# Mutating a nanobody against a DUF465 protein

A glutamate sat on a helix of the target, one turn from a leucine on one side and a tyrosine on the other. The target was the DUF465 domain-containing protein from Deltaproteobacteria bacterium RBG_13_65_10, and the binder was a 125-residue nanobody. All structures and binding outcomes here were computed rather than measured.

Target sequence: MDAKDEALIAEVAKENEELKKLWEEHLEYKRKIGNLDGRPYLTAEQEIERKRLQKYKLAGKDRIEEIVRPYRQ

Starting nanobody: QVQLQESGGGLVQAGGSLRLSCAASGHTSSIQIVGWFRQAPGKEREFVGAIRTITDRTSYADSVKDRFTISRDNAKNTVYLEMNNLKPEDTAVYYCAAVDIPFVDESRPSSYAYWGQGTQVTVSS

In silico complex, binder last:
Amino acid sequence: MDAKDEALIAEVAKENEELKKLWEEHLEYKRKIGNLDGRPYLTAEQEIERKRLQKYKLAGKDRIEEIVRPYRQ
Amino acid sequence: QVQLQESGGGLVQAGGSLRLSCAASGHTSSIQIVGWFRQAPGKEREFVGAIRTITDRTSYADSVKDRFTISRDNAKNTVYLEMNNLKPEDTAVYYCAAVDIPFVDESRPSSYAYWGQGTQVTVSS
């Protein structure tokens, strides 16, 4: 998401509790994936975790897009 | 698979406090939501509250808001339900439940795949 999209999400989240929750979760998934991607090796368990986090991040992003689409100009 | 075990139930005076524990074992890293439910005799299972493990965001039923607090200890794979200012109407069997999918309604029992066996809480007047 670009900076314009993130600004829109932040404004809408002030009045939309579902969007606020989804955005907070999206940022946390992104952070956890980044921490894993910073490692030289991942264990098999960490690889499974990374794939799961990516799946959930993408699903959350799709839901965020559904909520913000009516607000785009 | 995930296994859940509640503990900490018992008899308490009205106005008192109690802390329940929900210990998880098995594939616990996959858990996305832990919920607390309660069931009084002859009634349907009622939502109490939930915690989302990714952010530790909590939610509560209106009847327990401001009296009950849910928290999590990642190191012990344990979720707690702290119950304060208990009332006789809080008497029930309390269940913890878990699900490994994040985008479900946490207030519905049907959203949860794994359930504990329950712990009895009795609040005397």

That glutamate was target E25. Numbering ran sequentially along each chain, without an antibody scheme. Each mutant was made from, and compared with, the template, meaning the best design so far. The first template was the starting nanobody, which had no reliable modelled position on the target.

## S29T/Q32Y/R57K

Under S29T/Q32Y/R57K, predicted affinity for the target went down. The mutations added a methyl group and an aromatic ring to CDR1 and exchanged one positive side chain for another in CDR2. Neither design could be placed with confidence, so contacts could not explain the decline.

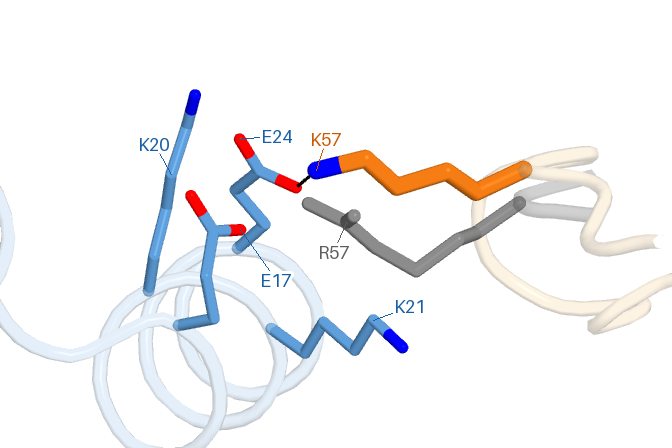
R57K near target E17, K20, K21 and E24, with the old side chain gray, the new one orange and target residues blue. Each close-up shows one of several predicted models, with close polar atoms joined by dashes; a bond that most other predictions lack is treated as absent in the text.

## R52W

Following R52W, the complex showed impaired predicted binding. A flexible, positive side chain in the binder's CDR2 became a large, rigid indole, and the binding geometry remained uncertain.

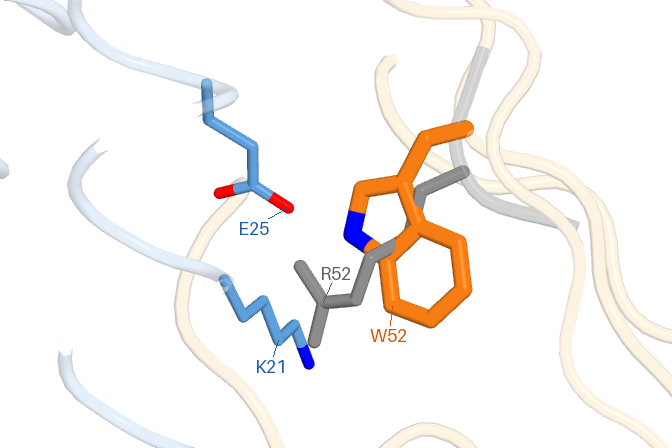
Binder R52W beside target K21 and E25.

## R52F

For predicted binding, R52F was harmful. The smaller ring gave no dependable pose either. Both aromatic replacements removed a charge, which suggested that arginine's charge or flexibility was useful here. The starting nanobody remained the template.

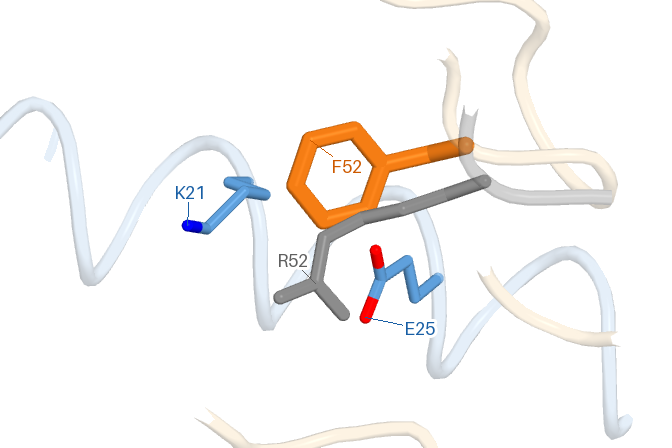
Binder R52F beside target K21 and E25.

## F103Y

Consider F103Y. Relative to the template, predicted affinity was raised. A defined complex emerged, in which Y103 of CDR3 lay against target L22, A59, G60 and R63 and formed a hydrogen bond with E25.

Tyrosine is phenylalanine with an added hydroxyl. It plausibly suited this patch because the ring could cover nonpolar surface while the hydroxyl reached the neighboring carboxylate. This mutant became the template.

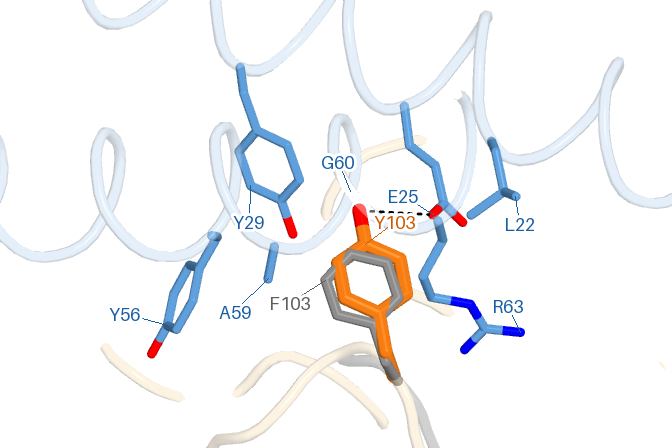
F103Y among target L22, E25, Y29, Y56, A59, G60 and R63.

## S30G/I54V/D105S

Under S30G/I54V/D105S, computed affinity fell sharply. In the template, S30 of CDR1 touched target R52, and I54 of CDR2 rested on target E25, E28, Y29 and K32. D105 of CDR3 had no lasting partner.

The mutant could not be placed reliably. Trimming side chains at the interface may have cost packing, but no single mutation could be blamed.

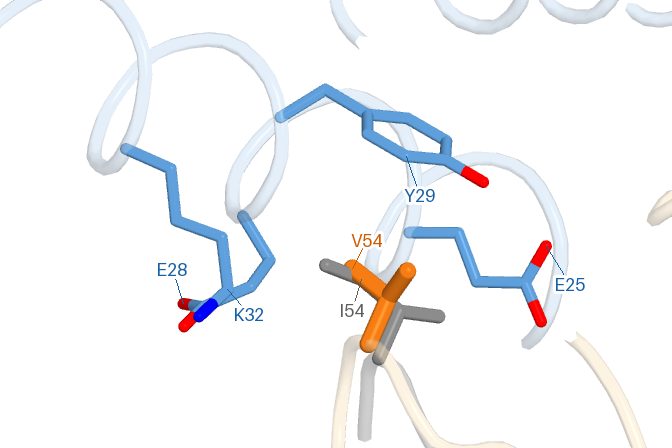
I54V facing target E25, E28, Y29 and K32.

## I54F

Following I54F, modelled binding was severely impaired. The binder's isoleucine had fitted against target Y29 and the charged E25, E28 and K32, whose carbon stems can also offer nonpolar surface. With phenylalanine, the pose became uncertain. Hydrophobicity alone was apparently insufficient, perhaps because a flat ring could not follow the same contour.

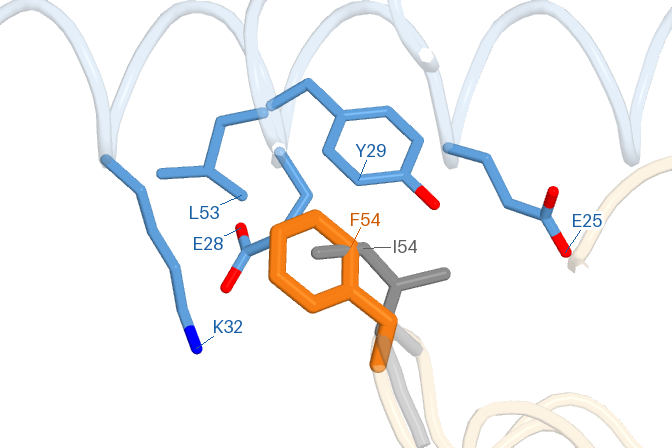
I54F with target E25, E28, Y29, K32 and L53.

## H27W/R52K/Y103Q

For predicted binding, H27W/R52K/Y103Q was very harmful. H27 of CDR1 had made no steady contact, binder R52 had been near the like charge of target K21, and binder Y103 had combined packing with its bond to target E25.

No convincing complex remained. Glutamine can form hydrogen bonds but lacks a ring, a possible cost that could not be separated from the other mutations.

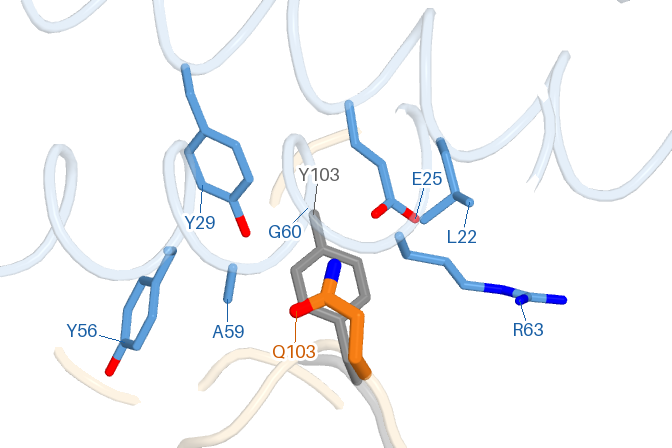
Y103Q near target L22, E25, A59, G60 and R63.

## R108D

Consider R108D. Compared with the template, expected affinity was lowered. Neither arginine nor aspartate at this CDR3 position touched the target consistently, so direct contacts did not explain the cost of reversing the charge.

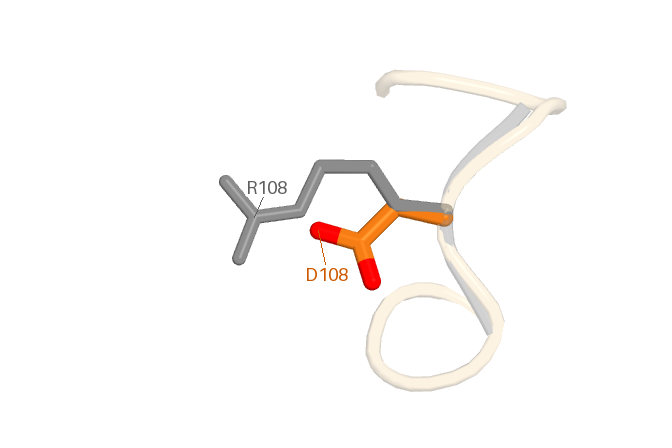
R108D, with no target residue close enough to be drawn.

## S30G/D100G/Y103F

Under S30G/D100G/Y103F, predicted affinity dropped steeply. Binder S30 had touched target R52, D100 of CDR3 had made a backbone hydrogen bond with target Y56, and binder Y103 had bonded to target E25.

The mutant had no well-defined pose. The glycines may have loosened their loops while phenylalanine removed the hydroxyl, but these effects were not tested separately here.

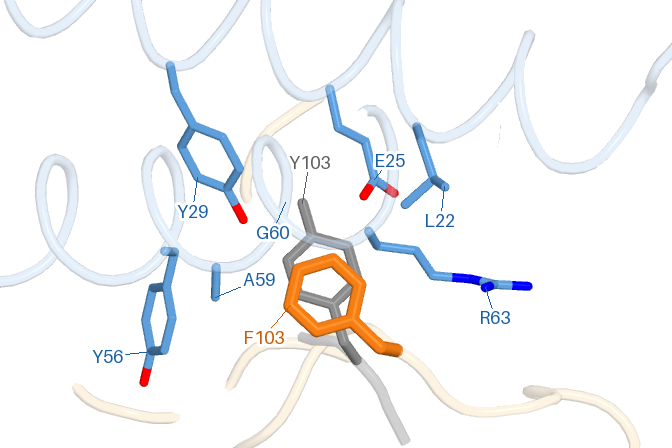
Y103F near target L22, E25, Y56, A59 and G60.

## I54M

Following I54M, the complex showed much poorer computed binding. The binder's fit against target E25, E28, Y29 and K32 gave way to an uncertain placement. Methionine is close to isoleucine in size but unbranched and more flexible, which suggested that this position depended on shape as well as volume.

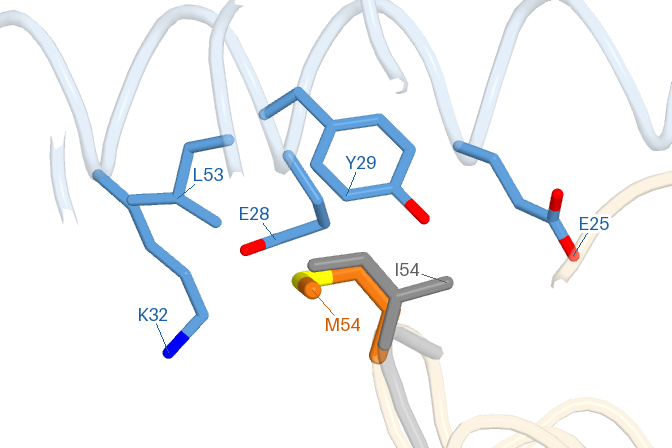
I54M with target E25, E28, Y29, K32 and L53.

## T55N

For predicted binding, T55N was largely inconsequential. T55 of CDR2 had rested against target E25, whereas the more polar asparagine only grazed E24 and E25. Elsewhere, binder R52 gained a salt bridge with target E25, and binder R57 lost one with target E17. These changes may have roughly cancelled, and the template stayed as it was.

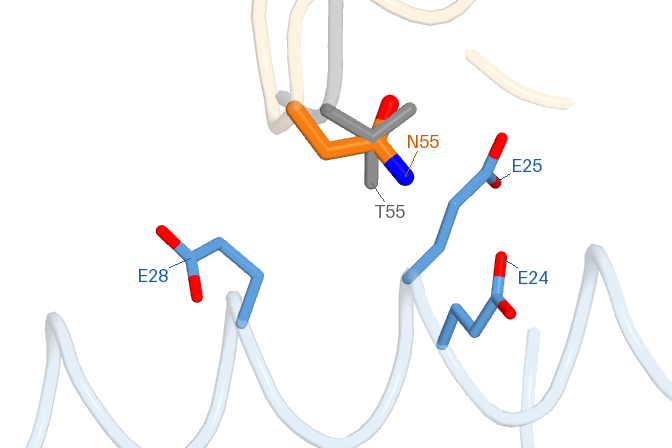
T55N beside target E24, E25 and E28.

## R57K

Consider R57K alone. Relative to the template, modelled affinity was lowered. Binder R57 had formed salt bridges with target E17 and E24 and lain along K21, but the lysine mutant could not be positioned confidently. Lysine kept the charge, so the difference probably involved reach or hydrogen-bonding geometry.

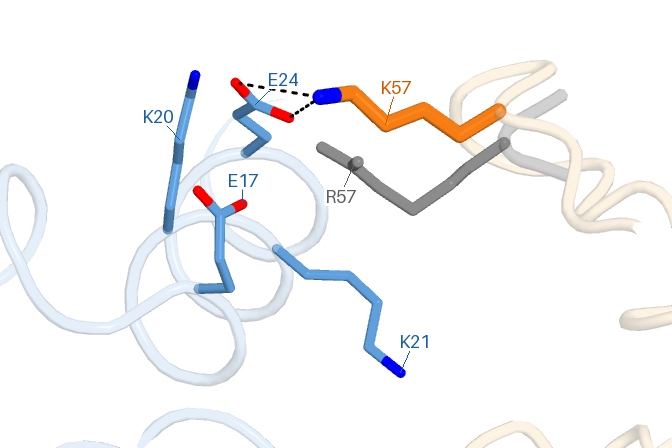
R57K facing target E17, K20, K21 and E24.

## S29T/R57K/D100E

Under S29T/R57K/D100E, expected affinity went far down. Binder S29 had brushed target R52, binder R57 had paired with target E17 and E24, and binder D100 had shared a backbone hydrogen bond with target Y56.

Although each mutation was chemically conservative, no reliable pose survived. R57K had been unfavorable alone, while the shares of the other two remained unknown.

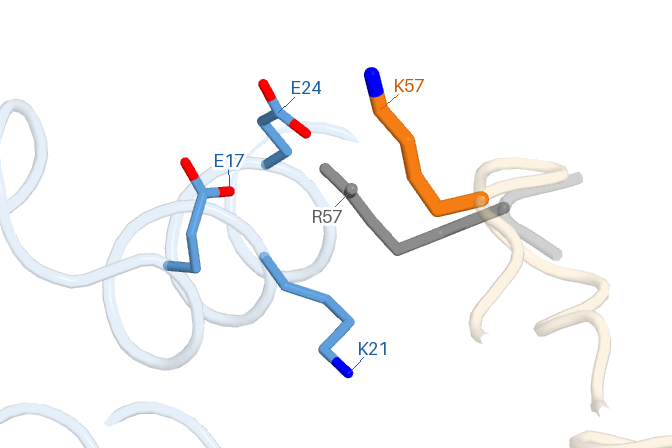
R57K near target E17, K21 and E24.

## T55Y

Following T55Y, predicted binding was greatly impaired. The binder's threonine had sat against target E25, and with tyrosine the complex became ill-defined. Since asparagine had been tolerated, a reasonable inference was that this position had room for a small polar group but not a bulky ring.

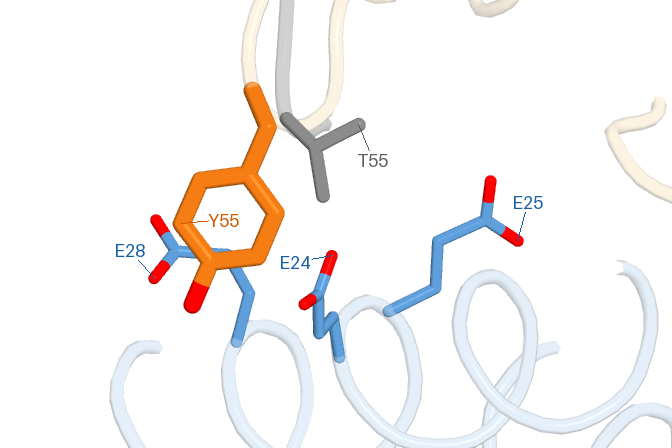
T55Y beside target E24, E25 and E28.

## R57G

For computed binding, R57G was beneficial. Glycine gave up the salt bridges with target E17 and E24 and the packing against K21, keeping no steady contact of its own. Meanwhile, binder R52 gained a salt bridge with target E25.

Removing the long side chain may have let CDR2 settle in a way that neither arginine nor lysine allowed. The new bridge was probably not the whole explanation, since it had also appeared with T55N without a net gain. The template now carried R57G/F103Y.

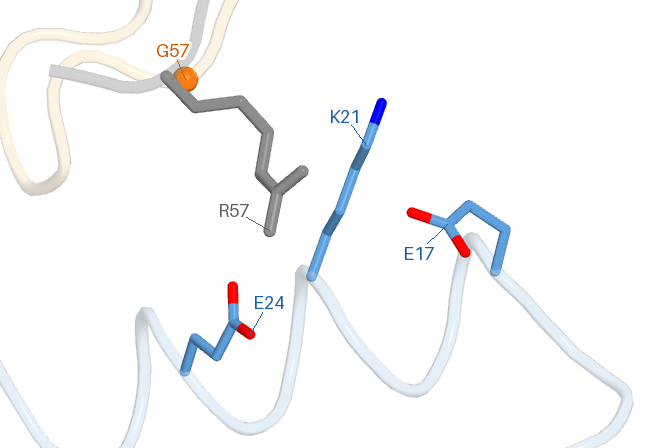
R57G near target E17, K21 and E24.

## Y103F

Consider Y103F alone. Against the new template, predicted affinity was much lower. The binder's ring still lay on target L22, A59 and G60 and even added contact with Y56, but the hydrogen bond to E25 was gone. Because only the hydroxyl had been removed, this was the clearest evidence that the bond mattered and that packing could not replace it.

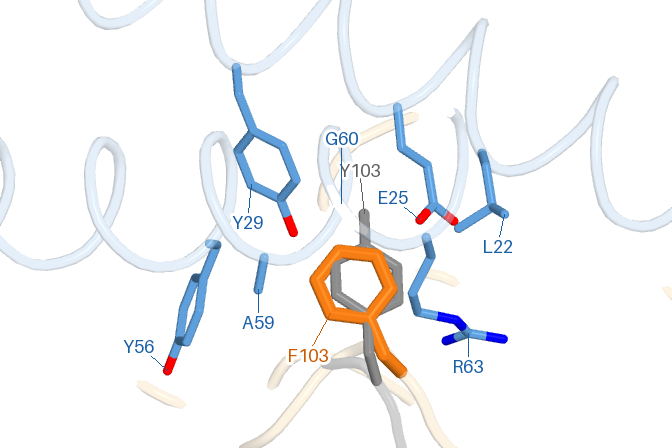
Y103F among target L22, E25, Y56, A59 and G60.

## Q32M/T55N/R108D

Under Q32M/T55N/R108D, predicted affinity went up. In CDR1, Q32 had hydrogen-bonded to target Y29 and touched Y56, whereas M32 packed against both tyrosines. Binder N55 only skimmed target E24, E25 and E28, replacing threonine's firmer contact with E25, and position 108 still had no steady partner. Binder S29 gained a backbone hydrogen bond with target R52.

Methionine's pliable, sulfur-containing side chain suits aromatic surfaces, making Q32M a plausible contributor. However, it was never tested alone, and the neutral T55N and unfavorable R108D results came from an earlier template. The gain belonged to the combination, and all three mutations were carried forward.

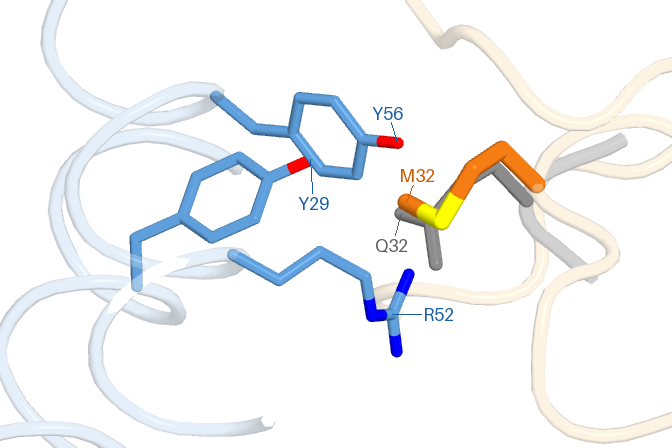
Q32M beside target Y29, R52 and Y56.

## P102V

Following P102V, modelled binding was strongly impaired. Valine at this CDR3 position touched target Y56 as proline had, but the adjacent binder Y103 lost its hydrogen bond to target E25. Proline restricts the backbone, so it may have held the loop in a shape that aimed the tyrosine at its partner.

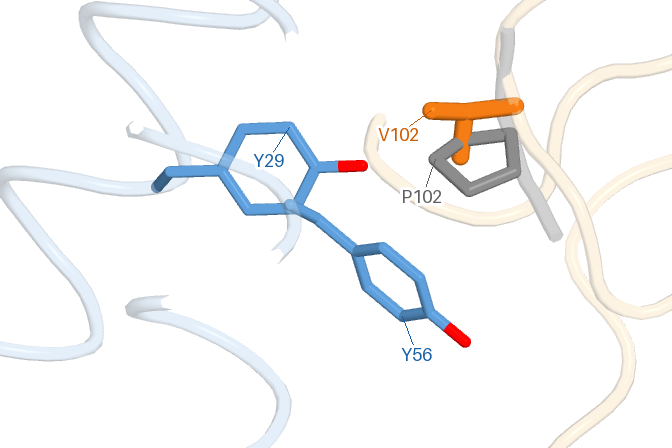
P102V beside target Y29 and Y56.

## I54W

For predicted binding, I54W was very harmful. The binder's isoleucine had still been seated on target E25, E28, Y29 and K32, and tryptophan left no trustworthy pose. Like phenylalanine and methionine, it probably could not reproduce that compact, branched fit. The template was retained.

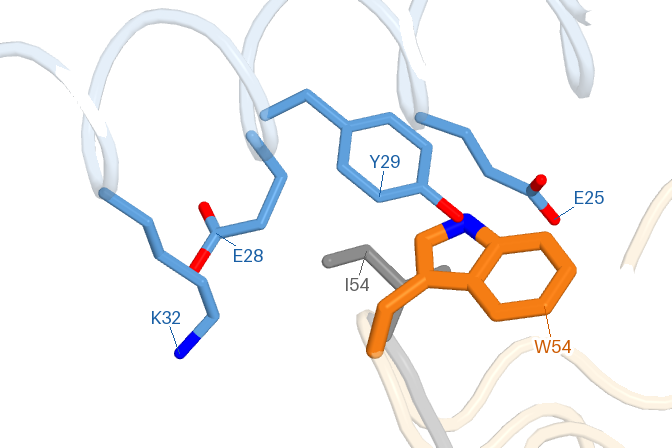
I54W laid onto the earlier design's pose, with target E25, E28, Y29 and K32.

## The final design and the target's preferences

The best design overall carried Q32M/T55N/R57G/F103Y/R108D. Its predicted binding was far better than that of the starting nanobody, and its interface was modelled with confidence.

Final nanobody: QVQLQESGGGLVQAGGSLRLSCAASGHTSSIMIVGWFRQAPGKEREFVGAIRTINDGTSYADSVKDRFTISRDNAKNTVYLEMNNLKPEDTAVYYCAAVDIPYVDESDPSSYAYWGQGTQVTVSS

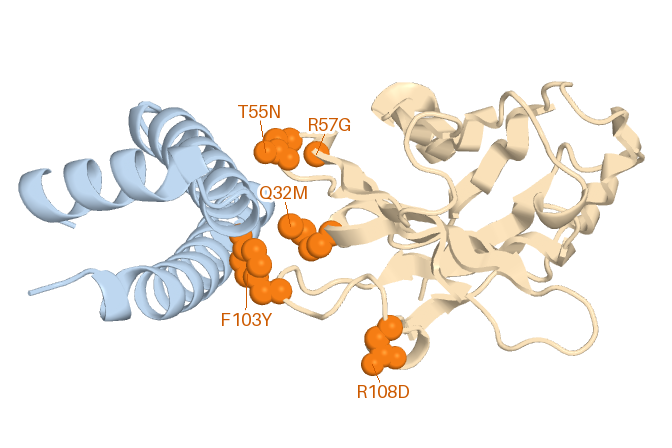
The whole final complex, with the target pale blue, the binder pale orange and side chains that differ from the start as orange spheres.

The predictions favored a binder that surrounded target E25. Tyrosine at binder position 103 supplied a hydrogen bond to it while covering target L22, A59 and G60. Arginine at binder position 52 supplied a salt bridge, and isoleucine at 54 fitted the surface formed by target E25, E28, Y29 and K32.

Around the target's tyrosines, the predictions favored proline at binder position 102, against Y56, and, as part of a combination, methionine at 32, against Y29 and Y56. Backbone hydrogen bonds completed the interface, joining binder S29, T58 and D100 to target R52, K21 and Y56, respectively. Elsewhere in CDR2, small residues did best: threonine or asparagine at 55 and glycine at 57.

The changes to avoid in the binder, according to these predictions, were removing the Y103 hydroxyl, exchanging P102 for valine, putting methionine at 54 or lysine at 57, and introducing aromatic rings at 52, 54 or 55.